The surface in question spans a helix of the target, its neighbouring loops and parts of several strands, mixing charged and nonpolar side chains. The target is a putative glyoxalase/bleomycin resistance protein from Aliivibrio, or possibly one domain of it.

Target sequence: MTQFEHANLTVPNIDAAIAFLLNAAPDFRIKADQNPEGKQRWVHIGNNTCYFALQEPHDSLTSIDNRKPYQNIAINHIGMIVENLDSIQNKLLSLGYEQNGDITQEKYGRRIYFYDKAHFEWELVEYNSEKEEERYYYE

Starting design, a 77-residue minibinder: QLSRRYLEARREARGRPGVVVFGPSGLPFLSPEPEAELLAEYYREQAETTEDPRTARRYRRAARNLRREIRRARREQ

A model of the two together, with the target as the first chain:
Amino acid sequence: MTQFEHANLTVPNIDAAIAFLLNAAPDFRIKADQNPEGKQRWVHIGNNTCYFALQEPHDSLTSIDNRKPYQNIAINHIGMIVENLDSIQNKLLSLGYEQNGDITQEKYGRRIYFYDKAHFEWELVEYNSEKEEERYYYE
Amino acid sequence: QLSRRYLEARREARGRPGVVVFGPSGLPFLSPEPEAELLAEYYREQAETTEDPRTARRYRRAARNLRREIRRARREQ
């Protein structure tokens, strides 16, 4: 059966992403963190079924300001299913994370977007149903 | 180059709540203290479990620097 196993992301700061993910996805843990001599550091962070492969820009210290979702040909968002969106939102806000926009309410779920401390954007999704036909129902 | 980035990050953080984090990757950011404590513990654990001596040394340095920044932030609150 086909599954998403990982996404490979260039983020502005691996450690800022780690800090965010450890708060937003409580079942995530560091699976690997390598910094080979003469090569870029890379980190795998995830749970038993999926992970992010994180790296930083190779050459130019490229700014997050160069990333323009919906304007560049790239991945715009990656959604992560979480169990208790209100609890996670309250935690992230209490830690000073910036929420991008309001909660998006759908029939069988909710979505919110947060920037990490290096301003990379993450999407969190909560579903209120276990049924496949309800989770992916879009009016 | 790293010293310049560190000094710039500290200058940008002056008067703002939080801890400057300068991890193994080298790019700094401002983190709330509870998260900085989490990262400091993570770096310490990585230093203890990583087999490569160069990598372990990087994590030990990152943990030590982050603990210093946490102490600095507490004094400035």

Every structure here, and every gain or loss in binding, is a computational estimate rather than a measurement. Each step mutates the best design so far, and its mutations are discarded unless the variant takes over that role.

## Step 1: P32S

Binder P32 lies in a loop, with no contacts to assign because the starting design cannot be placed reliably on the target. Does P32S raise, lower or preserve predicted binding?

Prediction: It raises it greatly, and P32S is kept. The binder now has a credible pose, with S32 against target L95. Removing proline's rigid ring may let the loop fit.

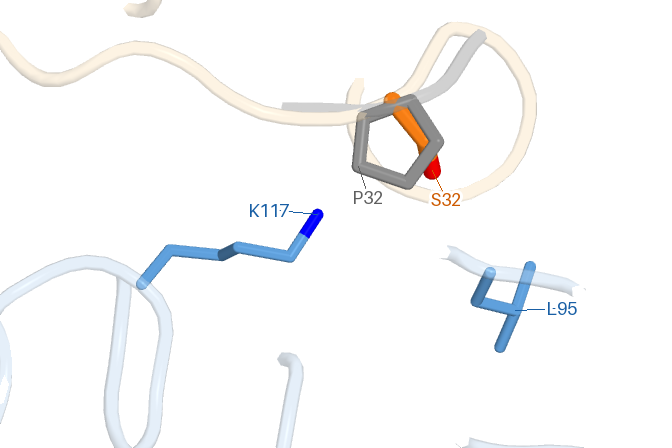
P32S near target L95 and K117, with the old side chain gray, the new one orange and target residues blue. In every panel, a dashed line is a polar contact in that particular model; the text goes by what most predictions agree on, which may be fewer bonds.

## Step 2: L30A/L39M

Binder L30, in strand 2, grazes target K117, while L39, in helix 2, rests on target D15. What is the predicted verdict on L30A/L39M?

Prediction: Unfavourable, with weaker binding. M39 reaches target I18 and A19 as well, but binder S25 loses target R41 and binder E35 loses target A19. Those losses may outweigh the added packing.

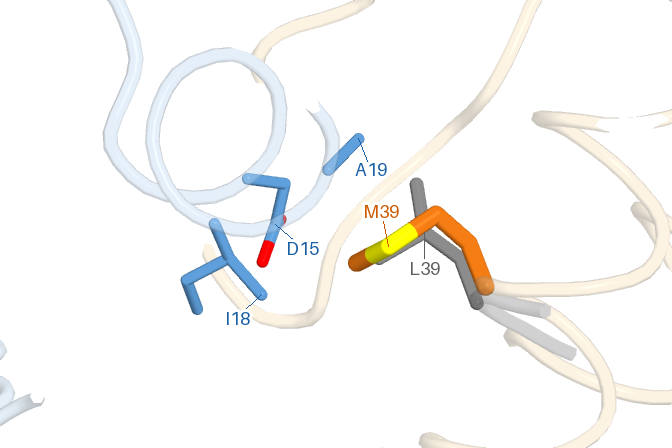
L39M with target D15, I18 and A19.

## Step 3: G23S/P24A/P34V

Binder G23, in strand 1, brushes target D15. Loop residue P24 lies against target R41, and P34, in helix 2, against target L95. Would G23S/P24A/P34V be expected to bind better or worse?

Prediction: Far worse. S23 and the A24 backbone engage target D15, and V34 retains target L95, but residue 24 leaves target R41 and binder Y42 stops packing on target D33. Replacing a glycine and two prolines may disturb the backbone's shape.

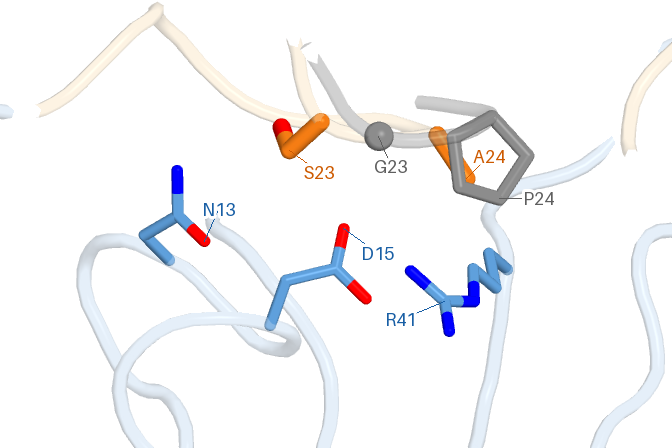
P24A and G23S with target N13, D15 and R41.

## Step 4: L38Y/Y42A

In binder helix 2, L38 touches target L22, while Y42 covers target I30 and D33 and hydrogen-bonds to the latter. Is binding predicted to improve with L38Y/Y42A?

Prediction: No, it is much worse. The binder shifts, Y38 meets target L95, and A42 only skims target L22. Losing tyrosine's ring and hydroxyl at 42 is a plausible cause, though Y38 may contribute.

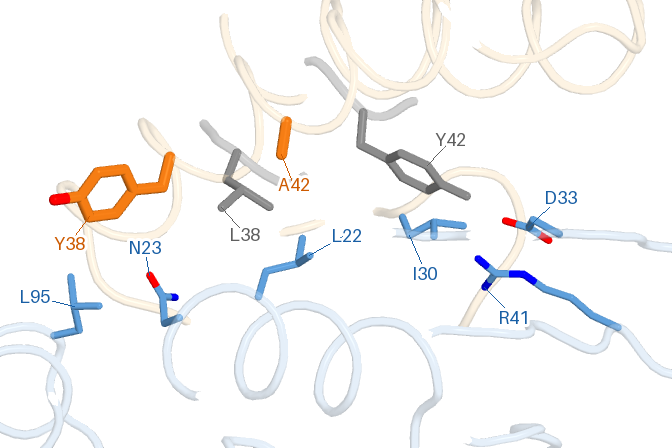
L38Y and Y42A with target L22, I30, D33 and L95.

## Step 5: Y43N

Binder Y43, in helix 2, lies against target D15 and hydrogen-bonds to it. True or false: Y43N would outperform the best design so far in modelled binding.

Prediction: False, it would underperform badly. N43 makes no lasting contact, and binder S25 loses target R41. Asparagine can donate hydrogen bonds, but is probably too short to reach the aspartate.

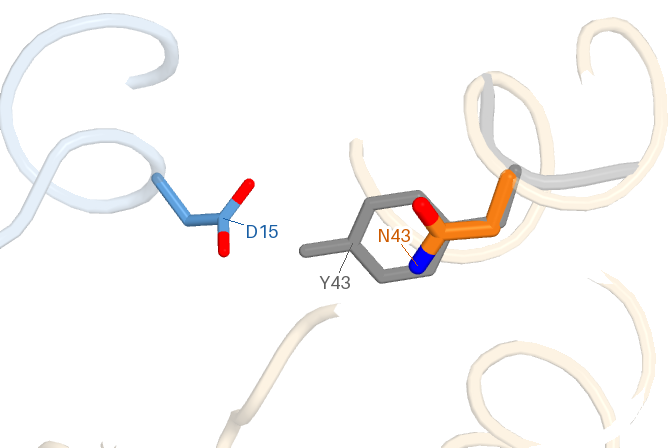
Y43N with target D15.

## Step 6: P34L/R54K

Binder P34 touches target L95, and R54, in helix 3, lies along target E37. Should P34L/R54K be considered a predicted downgrade?

Prediction: Yes, a downgrade. L34 keeps its partner and K54 adds a salt bridge to target E37, but binder E35 loses its bridge to target K117. The new ion pair may not make up for the old.

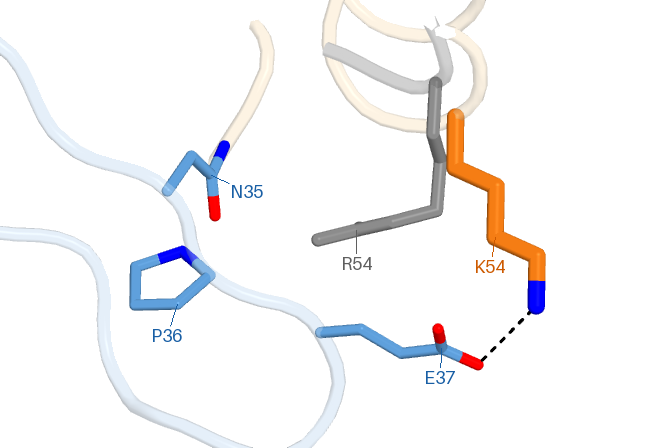
R54K with target N35, P36 and E37.

## Step 7: G26K/S32Y/Y42F

Binder G26, in strand 2, grazes target E56, S32 touches target L95, and Y42 contacts target I30 and D33. Does G26K/S32Y/Y42F raise, lower or preserve predicted binding?

Prediction: It lowers it sharply. In a shifted pose, K26 makes little contact and Y32 covers target L95 and G96. F42 sits on target I18, L22 and I30, with no hydroxyl for D33. Binder P24 and S25 lose target R41, and binder R58 approaches it, possibly causing repulsion. No single mutation can be blamed.

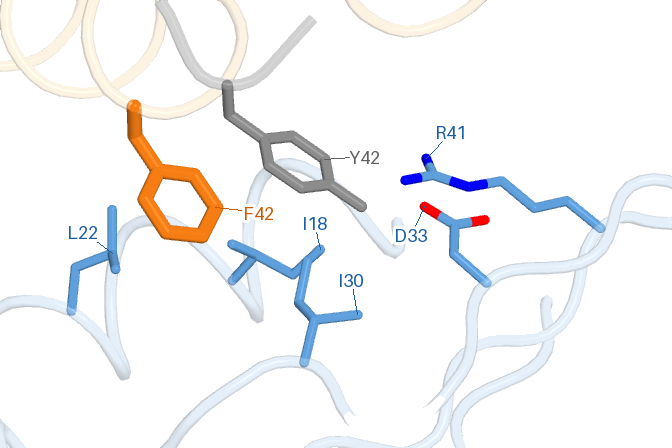
Y42F with target I18, L22, I30 and D33.

## Step 8: G23A/L27R/Y42P

Binder G23 brushes target D15, the L27 backbone in strand 2 hydrogen-bonds to target N13, and Y42 contacts target I30 and D33. What is the predicted verdict on G23A/L27R/Y42P?

Prediction: Very unfavourable, with much weaker binding. No reliable pose emerges. Proline lacks a backbone NH and may disrupt helix 2, though the other mutations could also matter.

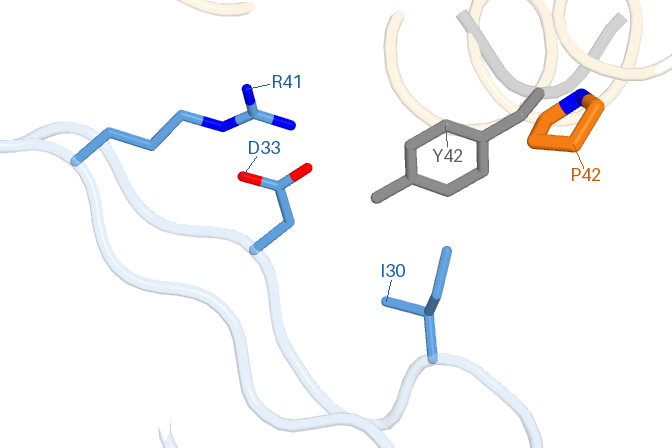
Y42P, laid onto the earlier design's pose, with target I30, D33 and R41.

## Step 9: S31L/E35M

Binder S31, in strand 2, skims target K117. E35, in helix 2, touches target A19, L95 and Y97, hydrogen-bonding to Y97 and pairing with K117. Would S31L/E35M be expected to bind better or worse?

Prediction: Far worse. The binder can no longer be placed with confidence. Methionine cannot replace glutamate's charge or hydrogen bonding, and leucine may crowd position 31.

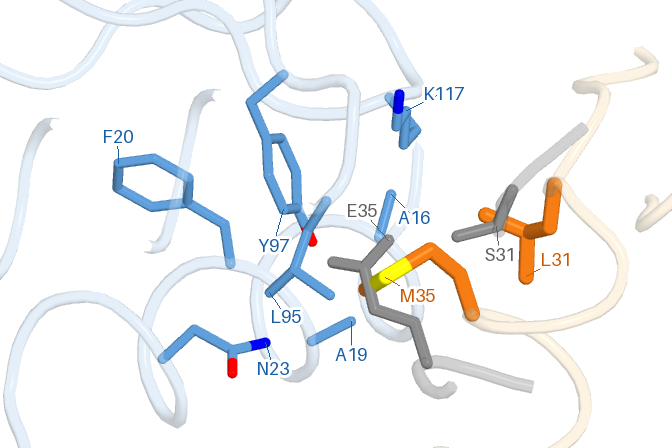
E35M and S31L with target A19, L95, Y97 and K117.

## Step 10: F29V/S31A/A73F

Binder F29, in strand 2, nestles against target N13, D15, A16 and K117. S31 grazes that lysine, and A73, in helix 3, has no lasting contact. Is binding predicted to improve with F29V/S31A/A73F?

Prediction: No, it is much worse. V29 loses target D15, and binder S25 loses its hydrogen bond to target R41. A31 and F73 add no contacts. Valine may be too small for the ring's place.

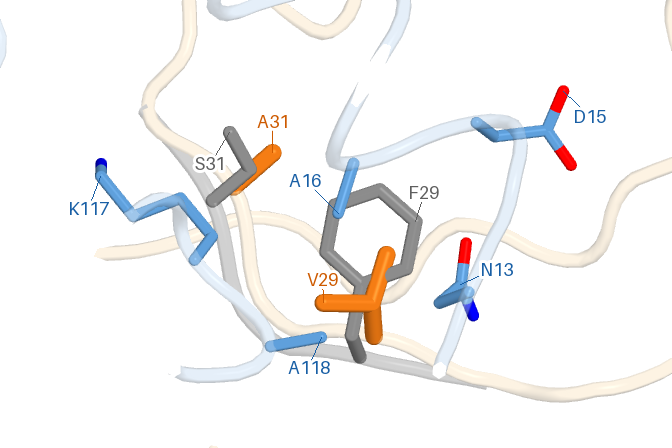
F29V and S31A with target N13, D15, A16 and K117.

## Step 11: P24V/F29V

Binder P24 rests on target R41, and F29 on target N13, D15, A16 and K117. True or false: P24V/F29V would outperform the best design so far in modelled binding.

Prediction: False, it would fall far short. V24 keeps target R41 and bonds through its backbone to target D15. V29 gains target A118 but loses D15 and A16, again suggesting a poorly filled site.

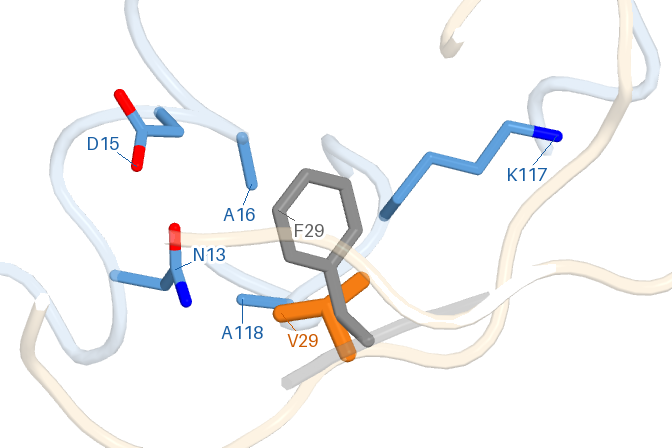
F29V with target N13, D15, A16, K117 and A118.

## Step 12: S32N

Binder S32 sits against target L95. Should S32N be considered a predicted downgrade?

Prediction: Yes, a downgrade. N32 hydrogen-bonds to the backbone of target L95, but the binder loses the S25 hydrogen bond to target R41 and the E35 salt bridge to target K117. Serine's smaller size may suit this loop better.

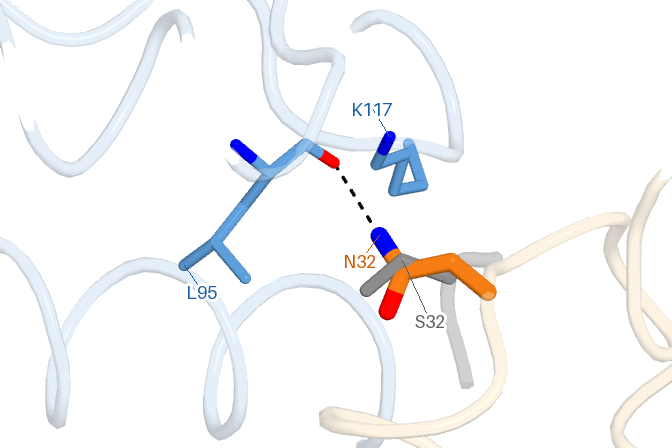
S32N with target L95 and K117.

## Step 13: S25R/F29V

Binder loop residue S25 touches and hydrogen-bonds to target R41, while F29 covers target N13, D15, A16 and K117. Does S25R/F29V raise, lower or preserve predicted binding?

Prediction: It lowers it greatly. R25 leaves target R41 to bond with N35 and the backbone of P36 and K39. V29 again loses target D15 and A16. Its recurrence in much poorer variants makes F29V a likely cause, although it is never tried alone.

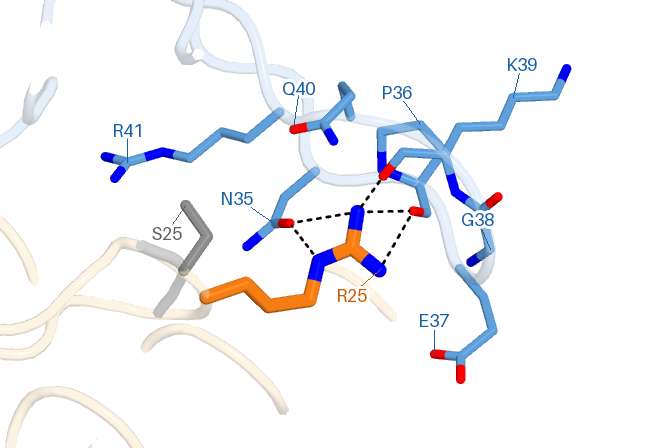
S25R with target N35, P36, K39 and R41.

## Step 14: F29Q/L38R/L39Y

Binder F29 covers the patch around target A16, L38 touches target L22, and L39 touches target D15. What is the predicted verdict on F29Q/L38R/L39Y?

Prediction: Strongly unfavourable, with far weaker binding. No dependable pose remains. Replacing three hydrophobic side chains with more polar ones may undermine the interface, the fold or both.

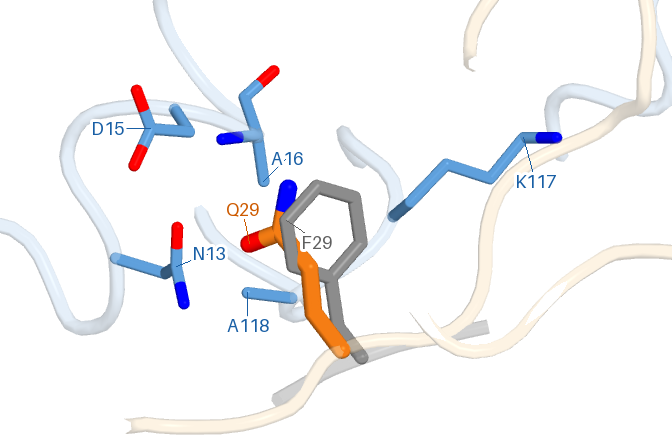
F29Q, laid onto the earlier design's pose, with target N13, D15, A16 and K117.

## Step 15: E12L/L30F

Binder E12, in helix 1, has no lasting contact, and L30 skims target K117. Would E12L/L30F be expected to bind better or worse?

Prediction: Better, and both mutations are kept. L12 settles against target I64, A118 and H119, while F30 still only grazes K117. The pose shifts, adding hydrogen bonds from binder P28, S32 and E35 to target N13, L95 and N23, respectively, though binder Y42 loses its bond to target D33. Leucine's hydrophobic packing is a plausible benefit, but its effect cannot be separated from that of F30.

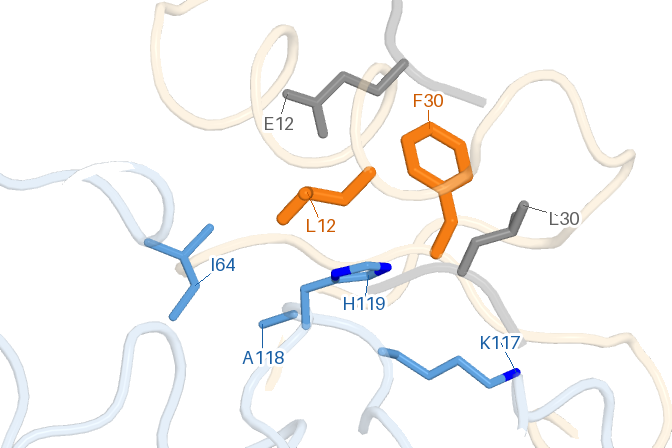
E12L and L30F, with the old binder laid onto the new pose, beside target I64, K117, A118 and H119.

## Step 16: R14K/P28A/S31A

Binder loop residue R14 forms a salt bridge with target E98. In strand 2, the P28 backbone hydrogen-bonds to target N13, and S31 brushes target K117. Is binding predicted to improve with R14K/P28A/S31A?

Prediction: No, it is worse. The pose shifts, K14 loses target E98, and A31 stays peripheral. A28 retains its bond to target N13, but binder L27 loses its own, perhaps loosening the strand's hold.

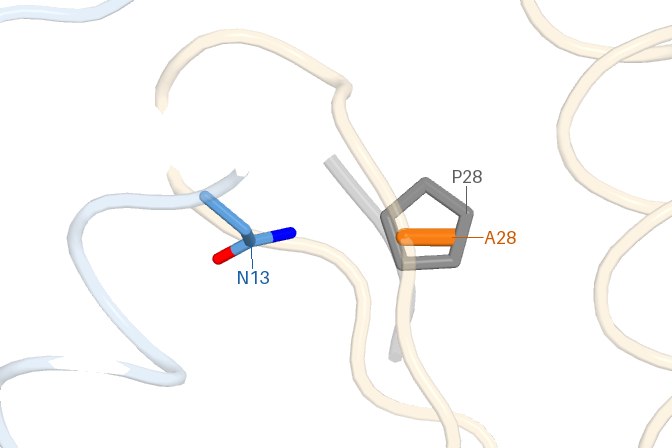
P28A with target N13.

## Step 17: P28A

Binder P28 bonds to target N13 through its backbone. True or false: P28A alone would outperform the best design so far in modelled binding.

Prediction: False, it would underperform. The pose shifts, and both A28 and L27 lose their bonds to target N13. Proline probably holds this backbone in shape, so P28A could account for the previous decline too.

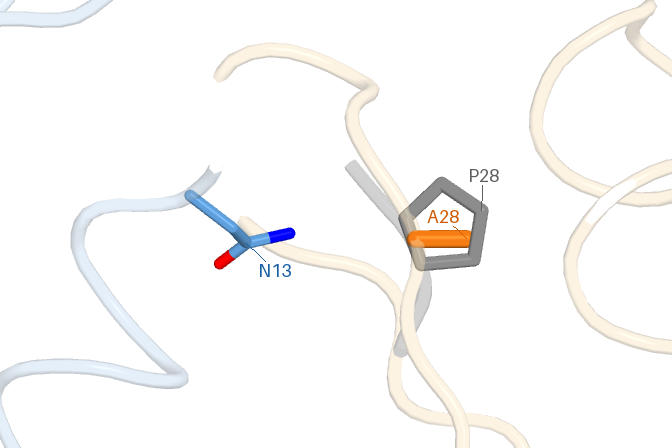
P28A with target N13.

## Step 18: R14K/S31A/L66A

Binder R14 pairs with target E98, S31 grazes target K117, and L66, in helix 3, makes no lasting contact. Should R14K/S31A/L66A be considered a predicted downgrade?

Prediction: No, an upgrade, and all three mutations are kept. K14 maintains the salt bridge, while A31 and A66 add no contacts. Binder Y42 and Y43 regain hydrogen bonds to target D33 and D15, as several contacts with target L95 disappear. The mutated residues' own contacts do not explain the gain.

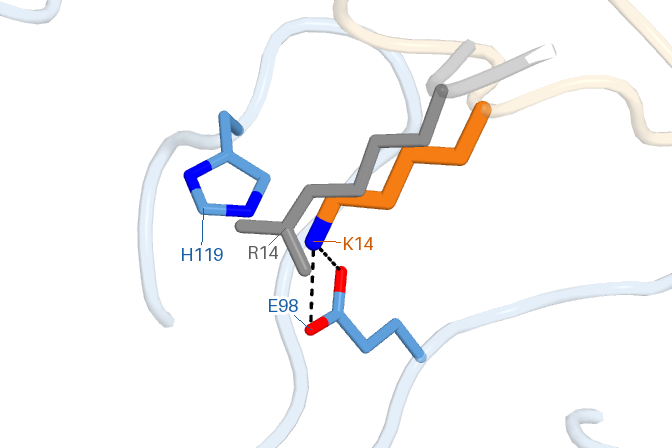
R14K with target E98 and H119.

## Step 19: P34E/R67A

Neither binder P34 nor R67, in helix 3, now has a lasting contact. Does P34E/R67A raise, lower or preserve predicted binding?

Prediction: It lowers it. E34 only skims target L95, and A67 makes no contact. A potentially repulsive pairing of binder E8 with target D65 even disappears, so the contacts leave this decline unexplained.

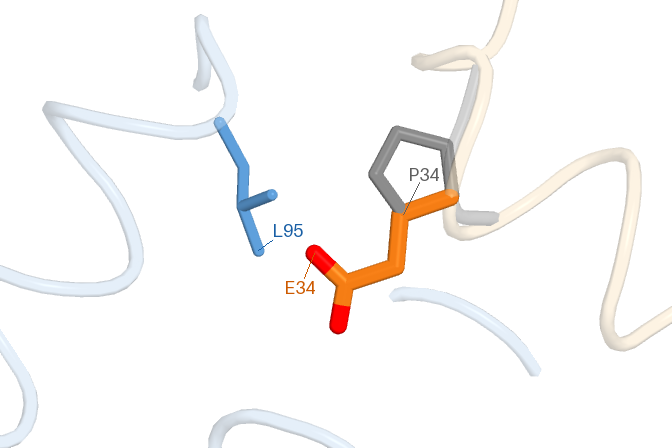
P34E with target L95.

## What the target wants

The best design overall comes from step 18 and carries E12L/R14K/L30F/S31A/P32S/L66A. It has a confident modelled interface and is predicted to bind far better than the start.

Final sequence: QLSRRYLEARRLAKGRPGVVVFGPSGLPFFASEPEAELLAEYYREQAETTEDPRTARRYRRAARNARREIRRARREQ

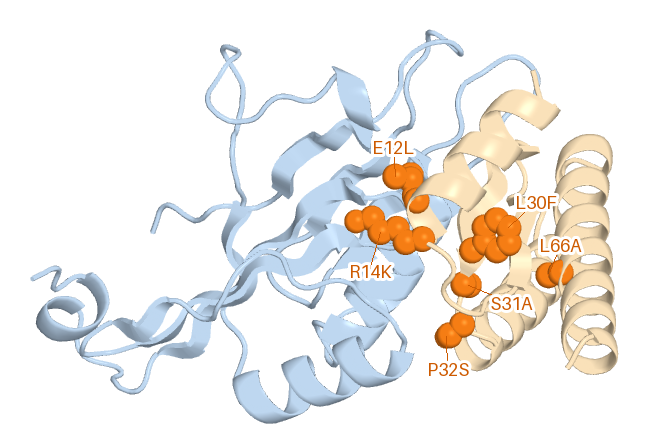
The whole final complex, with the target pale blue, the binder pale orange and side chains that differ from the start as orange spheres.

The predictions favor an aromatic ring at binder 29, over target N13, D15, A16 and K117, with P28 shaping the backbone that bonds to target N13. In helix 2 they favor glutamate at 35 for target N23, Y97 and K117, and tyrosines at 42 and 43 to pack against and hydrogen-bond to target D33 and D15. Serine is the preferred residue tried at binder 32, and a hydrophobic side chain at 12 appears to suit target I64, A118 and H119.

Around the edges, the model pairs binder R11, K14 and R54 with acidic target D65, E98 and E37. Binder P24 rests on target R41, while binder T55, R58 and Y59 hydrogen-bond around target D33, N35 and R41. Several of these positions are never varied.

The predictions disfavor shortening Y43, replacing P28 with alanine, and restoring proline at 32. Variants that shrink F29, remove the charge of E35 or replace Y42 also fare poorly, though each carries other mutations. A new contact is no guarantee of better predicted binding, especially when it displaces established ones.